# Minibinder variants against a cyanobacterial acyl carrier protein

Target, acyl carrier protein from Cyanophyceae: MSQVEILMEKIMTAEAISDKKGHEDLPSKADIQAWIVDYLADLLEIDADEIDVTVPFDGYGLDSAVAVGMTGDLEDWLGQPLDPTLLYDYPTVESFAHHLAKEFEVTA

Starting design, an 80-residue minibinder: SERAEILDLLLRAVRNGGEAETLREVAELILRNDGHEEYLDEVRRMTTARDIMEFLRDYFRYDNPDRAFLYIAKWWLRQQ

Predicted structure:
């Protein structure tokens, strides 16, 4: 079965996995982290390499409304529901991305 | 901001299980802050968390559109 056929079956059977870049179509921790870093860099109008992924979101002056807005945009990119209250448990880019990546592994 | 503080209150209410009394208090605060006190009597008569959150979903979808509040309401309702 070709990789195209495998990808087609994943799309048709569930929203659990989508990625066009090879055998693993799930976003990795690195993919999620890069997305959030780019989002924050654009929002704060700074260079992405100035984002410290271990600093809490409120350490960048982001209030709950902005953080929830980011989570909603991330949900759209991932194609999966996201719990907006996770921000209280995982308040840094690194911890949030790590948790989400682990959730995708468990639900496989 | 006031919006961010109120959104945080809704998030905390949802995180703590979304009990009807708490959601009602948050909904009333939203309505007073937005100047839509015409809905206060309706919300006060609601007895279940689901009714209150369905009101908020419709409120933030149609009456005072707001993506962040709507997202929270829709997510919570899907969990029920």
């Amino acid at each position: 079965m070709s990789q195209v056929e495998i990808l087609m079956e994943k799309i048709m059977t569930a929203e659990a996995i989508s990625d066009k870049k090879g055998h693993e179509d799930l976003p990795s921790k690195a993919d999620i982290q890069a997305w959030i870093v780019d989002y924050l860099a654009d929002l704060l109008e700074i260079d992405a390499d100035e984002i410290d992924v271990t600093v809490p979101f409120d350490g960048y002056g982001l209030d709950s409304a902005v953080a929830v807005g980011m989570t909603g945009d991330l949900e759209d990119w991932l194609g999966q529901p996201l719990d907006p209250t996770l921000l209280y448990d995982y308040p840094t880019v690194e911890s949030f991305a790590h948790h989400l990546a682990k959730e995708f592994e468990v639900t496989a | 901001s006031e919006r961010a503080e109120i959104l945080d209150l809704l998030l905390r209410a949802v995180r703590n299980g979304g009990e009807a009394e708490t959601l009602r208090e948050v909904a009333e605060l939203i309505l007073r802050n937005d100047g839509h006190e015409e809905y206060l009597d309706e919300v006060r008569r609601m007895t279940t968390a689901r009714d209150i959150m369905e009101f908020l979903r419709d409120y933030f979808r149609y009456d005072n559109p707001d993506r962040a509040f709507l997202y929270i309401a829709k997510w919570w309702l899907r969990q029920q």

The site was a mostly helical surface between target D63 and D89. Target V68 and P84 gave it a nonpolar centre, with the ring of Y88 to one side and acidic residues, including D73, E75 and D89, around the edge. The starting binder met it with helix 1 (A4, L7, D8, L11, R12 and R15) and helix 5 (R67, A68, Y71, I72, W75 and R78).

All structures and binding effects described here were predicted by computation, and none was measured. Each variant was made from, and compared with, the best design up to that point, called the parent.

## L11A

The L11A change was predicted to hurt binding severely. In the parent, L11 on binder helix 1 lay against target V68, P84 and Y88, and with alanine there the binder could not be placed reliably on the target. A methyl group probably could not span the nonpolar patch that leucine had covered. The starting design remained the parent.

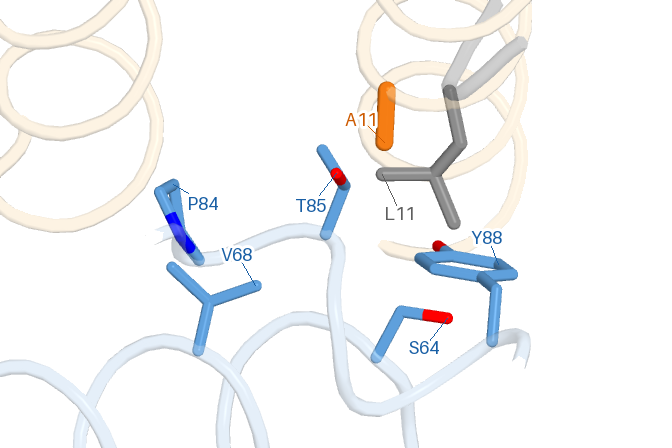
L11A beside target V68, P84 and Y88, with the old side chain in gray, the new one in orange and target residues in blue. In every panel, a dashed line is a polar contact in that particular model; the text follows the consensus of the predictions, so the two can differ.

## L7N

Following L7N, the binder was expected to hold the target more tightly. Leucine on helix 1 had rested on target S64, A65 and V68. Asparagine gave up V68, stayed against S64 and A65, and formed a hydrogen bond to S64, while binder D8 lost its own bond to that serine. On helix 5, binder A68 now reached target A65, and binder Y71 gained packing and a hydrogen bond with target E75.

A small amide plausibly suited the polar serine better than a hydrocarbon did, although the helix 5 contacts may also have contributed. L7N was carried forward.

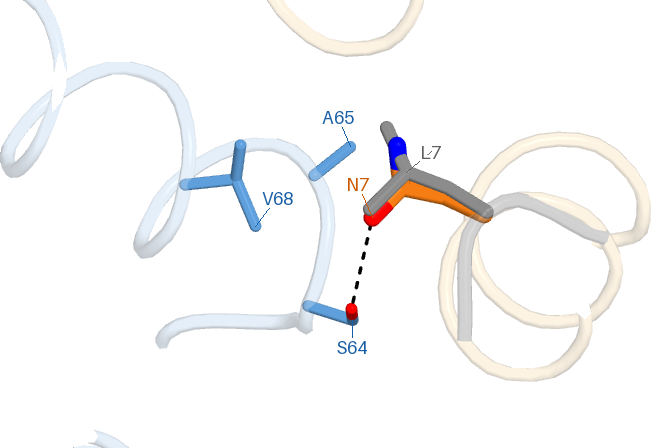
L7N shown with target S64, A65 and V68.

## R15F

Predicted affinity for R15F was sharply down. Binder R15, on helix 1, had made a salt bridge with target D89, donated a hydrogen bond to the T85 backbone and lain along T85 and Y88. The phenylalanine variant had no dependable binding arrangement. An aromatic ring offers neither charge nor a hydrogen bond donor, and its rigid bulk may have fitted poorly at this polar edge. The change was dropped.

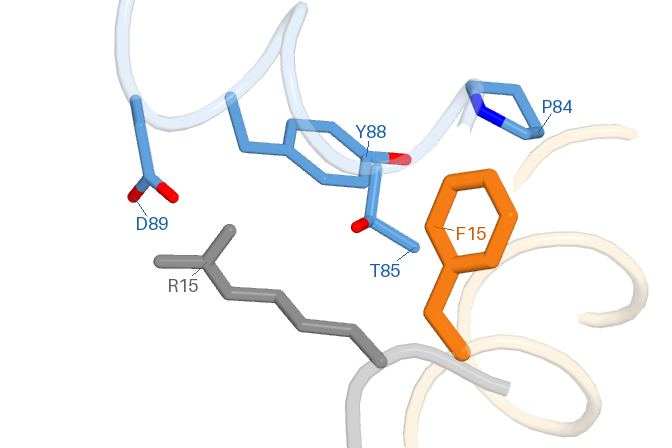
R15F shown with target P84, T85, Y88 and D89.

## R12I

The R12I change weakened modelled binding by a large margin. Arginine on binder helix 1 had leaned on target Y88, which isoleucine only grazed. Binder D8 and the backbone of A4 gained hydrogen bonds to target S64, while binder Y71 stopped packing against target E75. The shorter, branched side chain seemingly lacked the reach to cover the tyrosine, and the new bonds did not compensate. The parent kept R12.

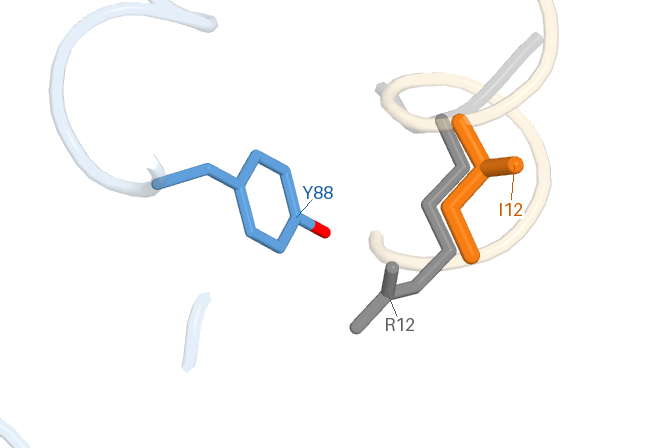
R12I next to target Y88.

## R15S

Following R15S, the binder was predicted to bind less tightly. Serine still touched target T85 but lost arginine's hydrogen bond to that residue's backbone, its packing on Y88 and its salt bridge with D89. Packing between binder Y71 and target E75 also disappeared. Serine cost less than phenylalanine, perhaps because it was easier to accommodate, but both results suggested a need for arginine's length and charge. R15 stayed.

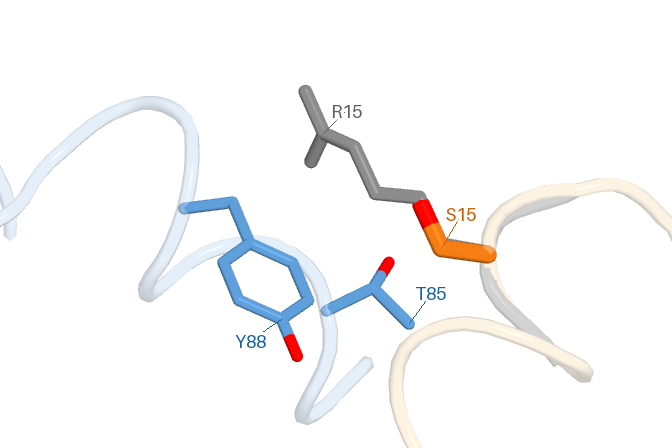
R15S near target T85 and Y88, with the parent binder overlaid on the variant's pose.

## R3M

Computed affinity for R3M was essentially flat. Binder R3, early in helix 1, had only brushed target A65, and methionine made no consistent contact. Binder N7 gained a hydrogen bond to the target A65 backbone, and binder W75 lost its packing against target L82. Position 3 appeared too peripheral for the loss of charge to matter much. The change was not kept.

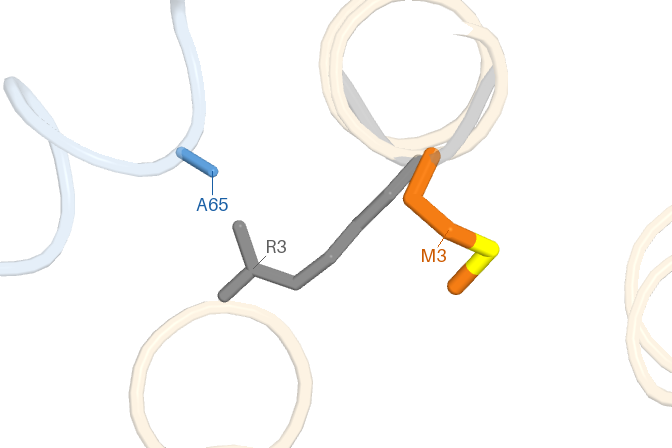
R3M next to target A65.

## Y71V

The Y71V change was predicted to help binding greatly. Tyrosine on binder helix 5 had spread across target V68, T71, G72, E75 and P84, with hydrogen bonds to E75 and the L82 backbone. Valine retained only V68, G72 and P84, and binder W75 also lost a hydrogen bond to the target L82 backbone. In exchange, binder R67 settled against target G72, bonded to its backbone and gained a salt bridge with target D76.

The smaller side chain may have let helix 5 sit more snugly where the target's glycine leaves its backbone exposed. Tyrosine's wider set of contacts had not meant a better predicted fit. The parent now carried L7N+Y71V.

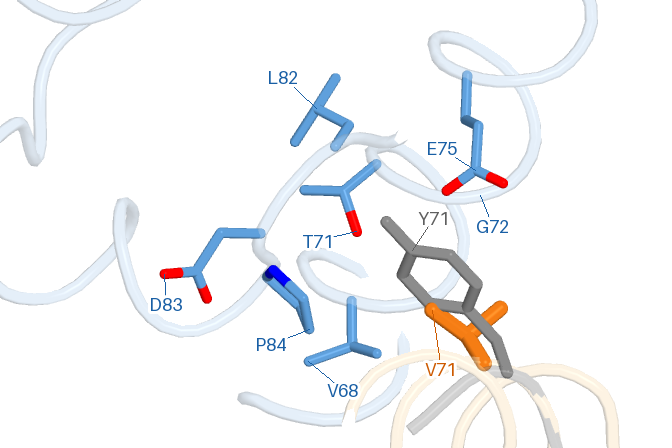
Y71V among target V68, T71, G72, E75, L82 and P84.

## W75F

Following W75F, the binder was expected to bind far less tightly. Tryptophan on binder helix 5 had covered target D83 and P84, and with phenylalanine no convincing complex emerged. Proline rings pack well against aromatic faces, but the smaller ring apparently could not stand in for the broad indole. W75 was retained.

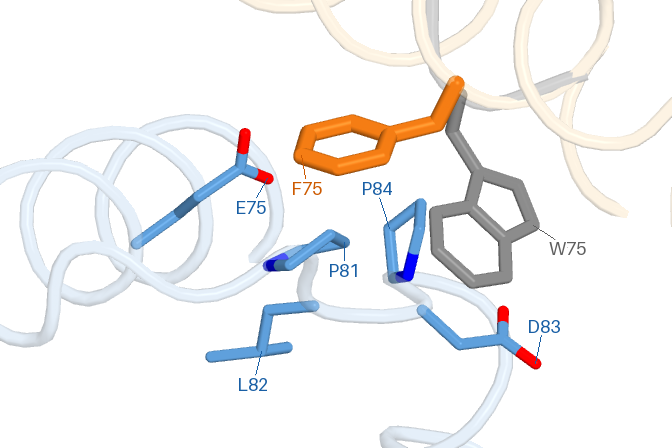
W75F overlaid on the parent's pose, near target P81, L82, D83 and P84.

## I72Y

Modelled affinity for I72Y fell steeply. Binder I72, on helix 5, had made a hydrophobic contact with target V68, and the tyrosine variant's position on the target was uncertain. A long ring ending in a hydroxyl may have been a poor match for the space that isoleucine filled. The parent was unchanged.

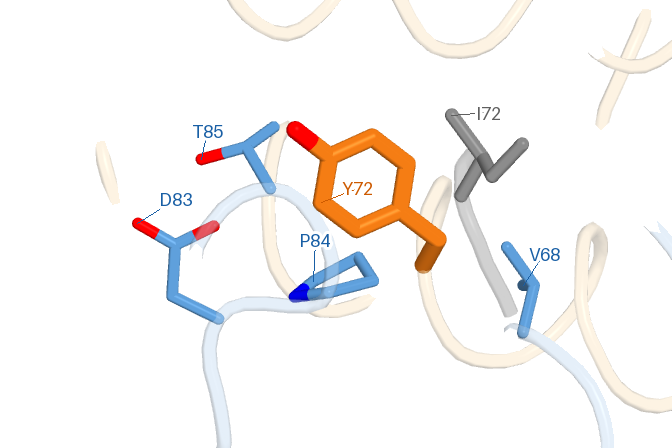
I72Y superimposed on the parent's pose, with target V68, D83, P84 and T85.

## R12E

The R12E change did great harm to predicted binding. Glutamate hardly reached target Y88, where arginine had packed, and binder D8 lost its hydrogen bond to that tyrosine. As with R12I, binder D8 and the A4 backbone gained bonds to target S64. Negative charge was probably unwelcome near an acidic surface, but neutral isoleucine had also fared badly, so lost coverage of target Y88 was the likelier common cause. The variant was set aside.

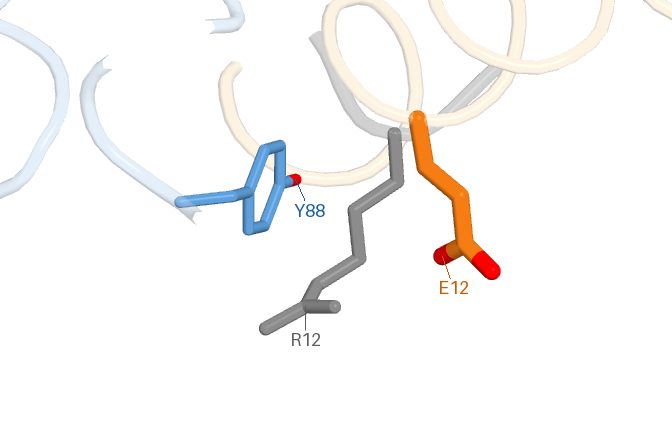
R12E beside target Y88.

## L11R

Following L11R, modelled binding was much weaker. In this parent, binder L11 sat against target P84, T85 and Y88, and arginine left the binder without a well-defined placement. Although the target was acidic at the edge of the site, this position faced mostly nonpolar surface, where burying a long, charged side chain would likely be costly. L11 stayed.

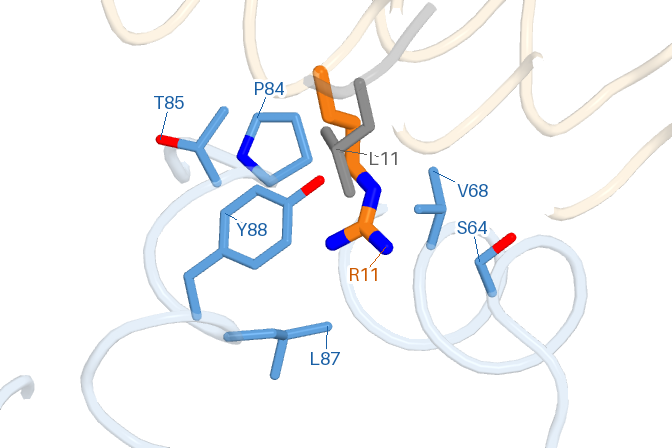
L11R among target V68, P84, T85, L87 and Y88.

## A68L

Predicted affinity for A68L dropped heavily. The methyl group of binder A68, on helix 5, had tucked against target A65 and V68. With leucine, no trustworthy arrangement of the complex was found. The helices probably approached too closely here to admit a larger side chain, even a hydrophobic one. The parent kept alanine.

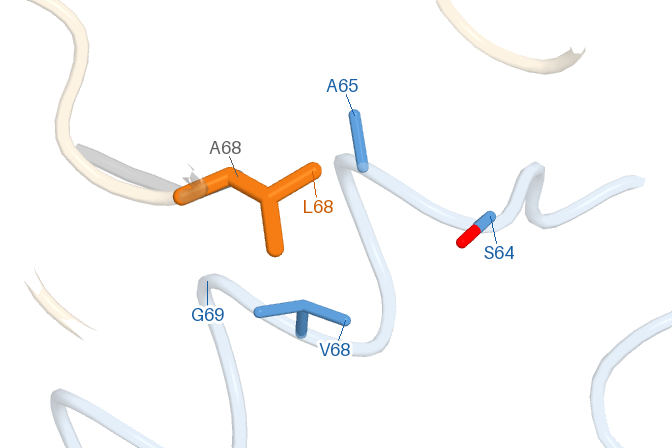
A68L overlaid on the parent's pose, with target S64, A65, V68 and G69.

## A4Y

The A4Y change was computed to hurt binding. Like alanine, tyrosine near the start of binder helix 1 touched target D63. Its backbone gained a hydrogen bond to target S64, while binder N7 lost its bond to the same serine. The ring may have nudged this end of the helix into a less favorable position. The change was discarded.

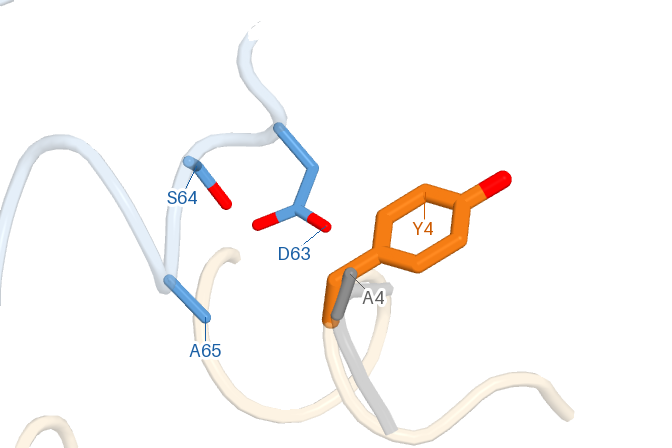
A4Y beside target D63, S64 and A65.

## A4F

Following A4F, the binder was predicted to hold the target much less tightly. The pattern matched A4Y: contact with target D63 persisted, and a backbone hydrogen bond from binder F4 to target S64 replaced the one from binder N7. This again suggested that bulk at position 4 was disruptive, though the contacts did not explain why phenylalanine cost more than tyrosine. A4 was retained.

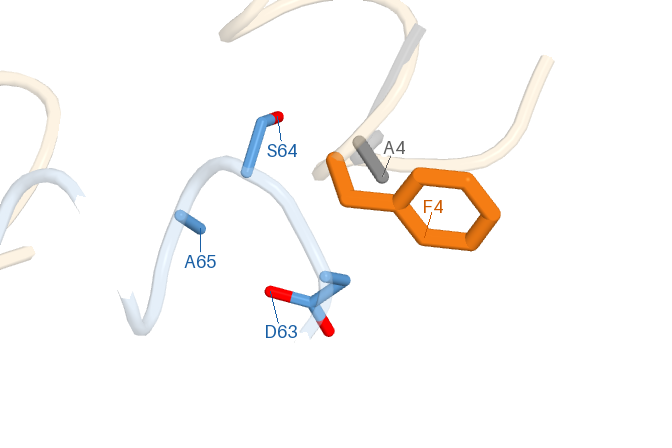
A4F near target D63, S64 and A65, with the parent binder overlaid on the variant's pose.

## R78Y

Computed affinity for R78Y was far lower. Binder R78, near the end of helix 5, had formed a salt bridge with target E75, and the variant could not be positioned with any certainty. Tyrosine cannot make that ion pair, which may have helped anchor the end of the helix. The parent kept R78.

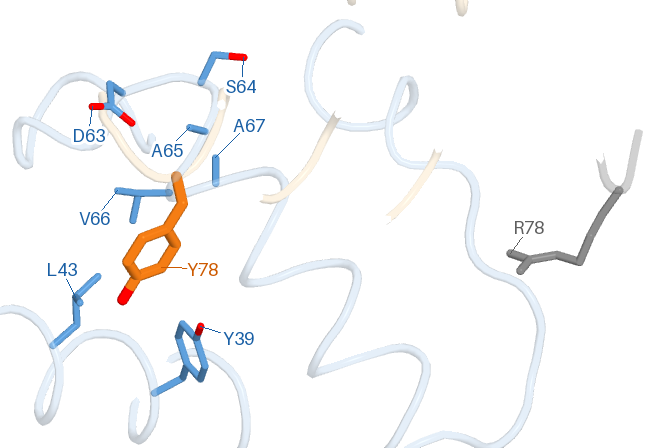
R78Y superimposed on the parent's pose, with target Y39, L43 and D63 through A67 drawn.

## L11N

The L11N change was predicted to impair binding severely. Leucine's packing against target P84, T85 and Y88 gave way to a complex with no reliable geometry. The same substitution had helped in the models at binder position 7, beside a serine, but here the amide probably lacked a suitable partner. Together with L11A and L11R, this pointed to a need for both leucine's size and its nonpolar character. The change was dropped.

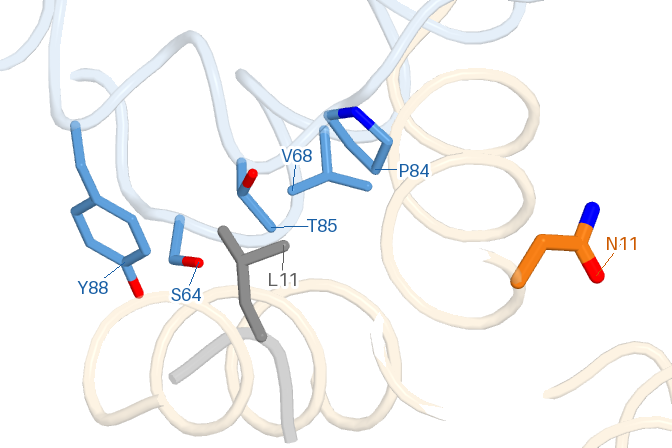
L11N overlaid on the parent's pose, with target V68, P84, T85 and Y88.

## I72L

Following I72L, the binder was expected to bind far more weakly. Leucine kept isoleucine's contact with target V68 and also reached P84, while binder L11 lost its packing on that proline. Leucine may have displaced L11, although so small a rearrangement did not fully explain so large a loss. With I72Y, it suggested that isoleucine's particular shape mattered. The parent stood.

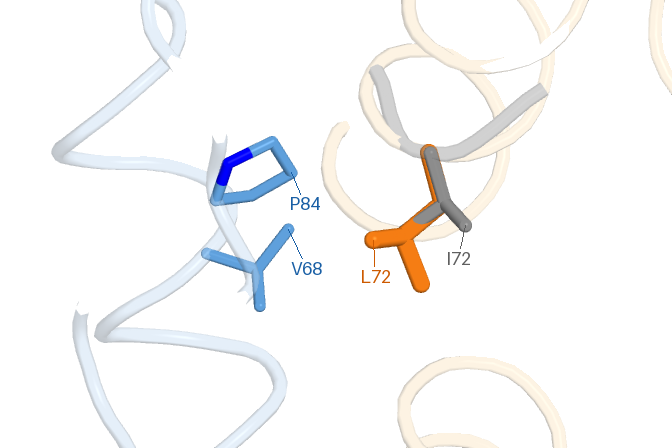
I72L beside target V68 and P84.

## Final design: L7N+Y71V

The best design carried L7N+Y71V. Its interface was modelled with confidence, and its predicted binding was far better than that of the starting design.

Final sequence: SERAEINDLLLRAVRNGGEAETLREVAELILRNDGHEEYLDEVRRMTTARDIMEFLRDYFRYDNPDRAFLVIAKWWLRQQ

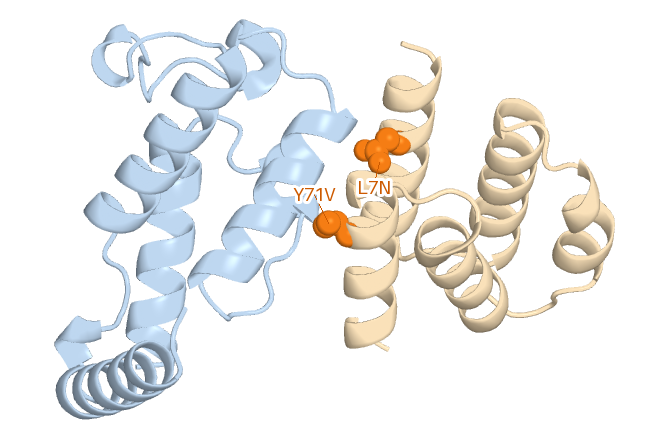
The whole final complex, with the target in pale blue, the binder in pale orange and the side chains changed by L7N+Y71V as orange spheres.

## What the target wanted from a binder

The predictions favored closely fitted hydrophobic side chains over the centre of the site: binder L11 against target P84, T85 and Y88, binder I72 against target V68, and the broad ring of binder W75 over target D83 and P84. Compact residues were preferred at binder positions 4, 68 and 71, with alanine at the first two and valine at the last.

Around the edge, they favored polar partners and long, positive side chains. Binder N7 bonded to target S64, and binder D8 and R12 engaged target Y88. Binder R15 paired with target D89, binder R78 with target E75, and binder R67 with target D73 and D76. Binder D8 and R67 were never varied, so the case for them rested on contacts alone.

The changes to avoid, by these predictions, were adding bulk at binder positions 4 or 68, making position 11 small or polar, shrinking the ring at 75, and replacing the arginines at 12, 15 or 78. Even exchanging isoleucine for leucine at 72 was costly in the models, so chemical similarity was no assurance of fit.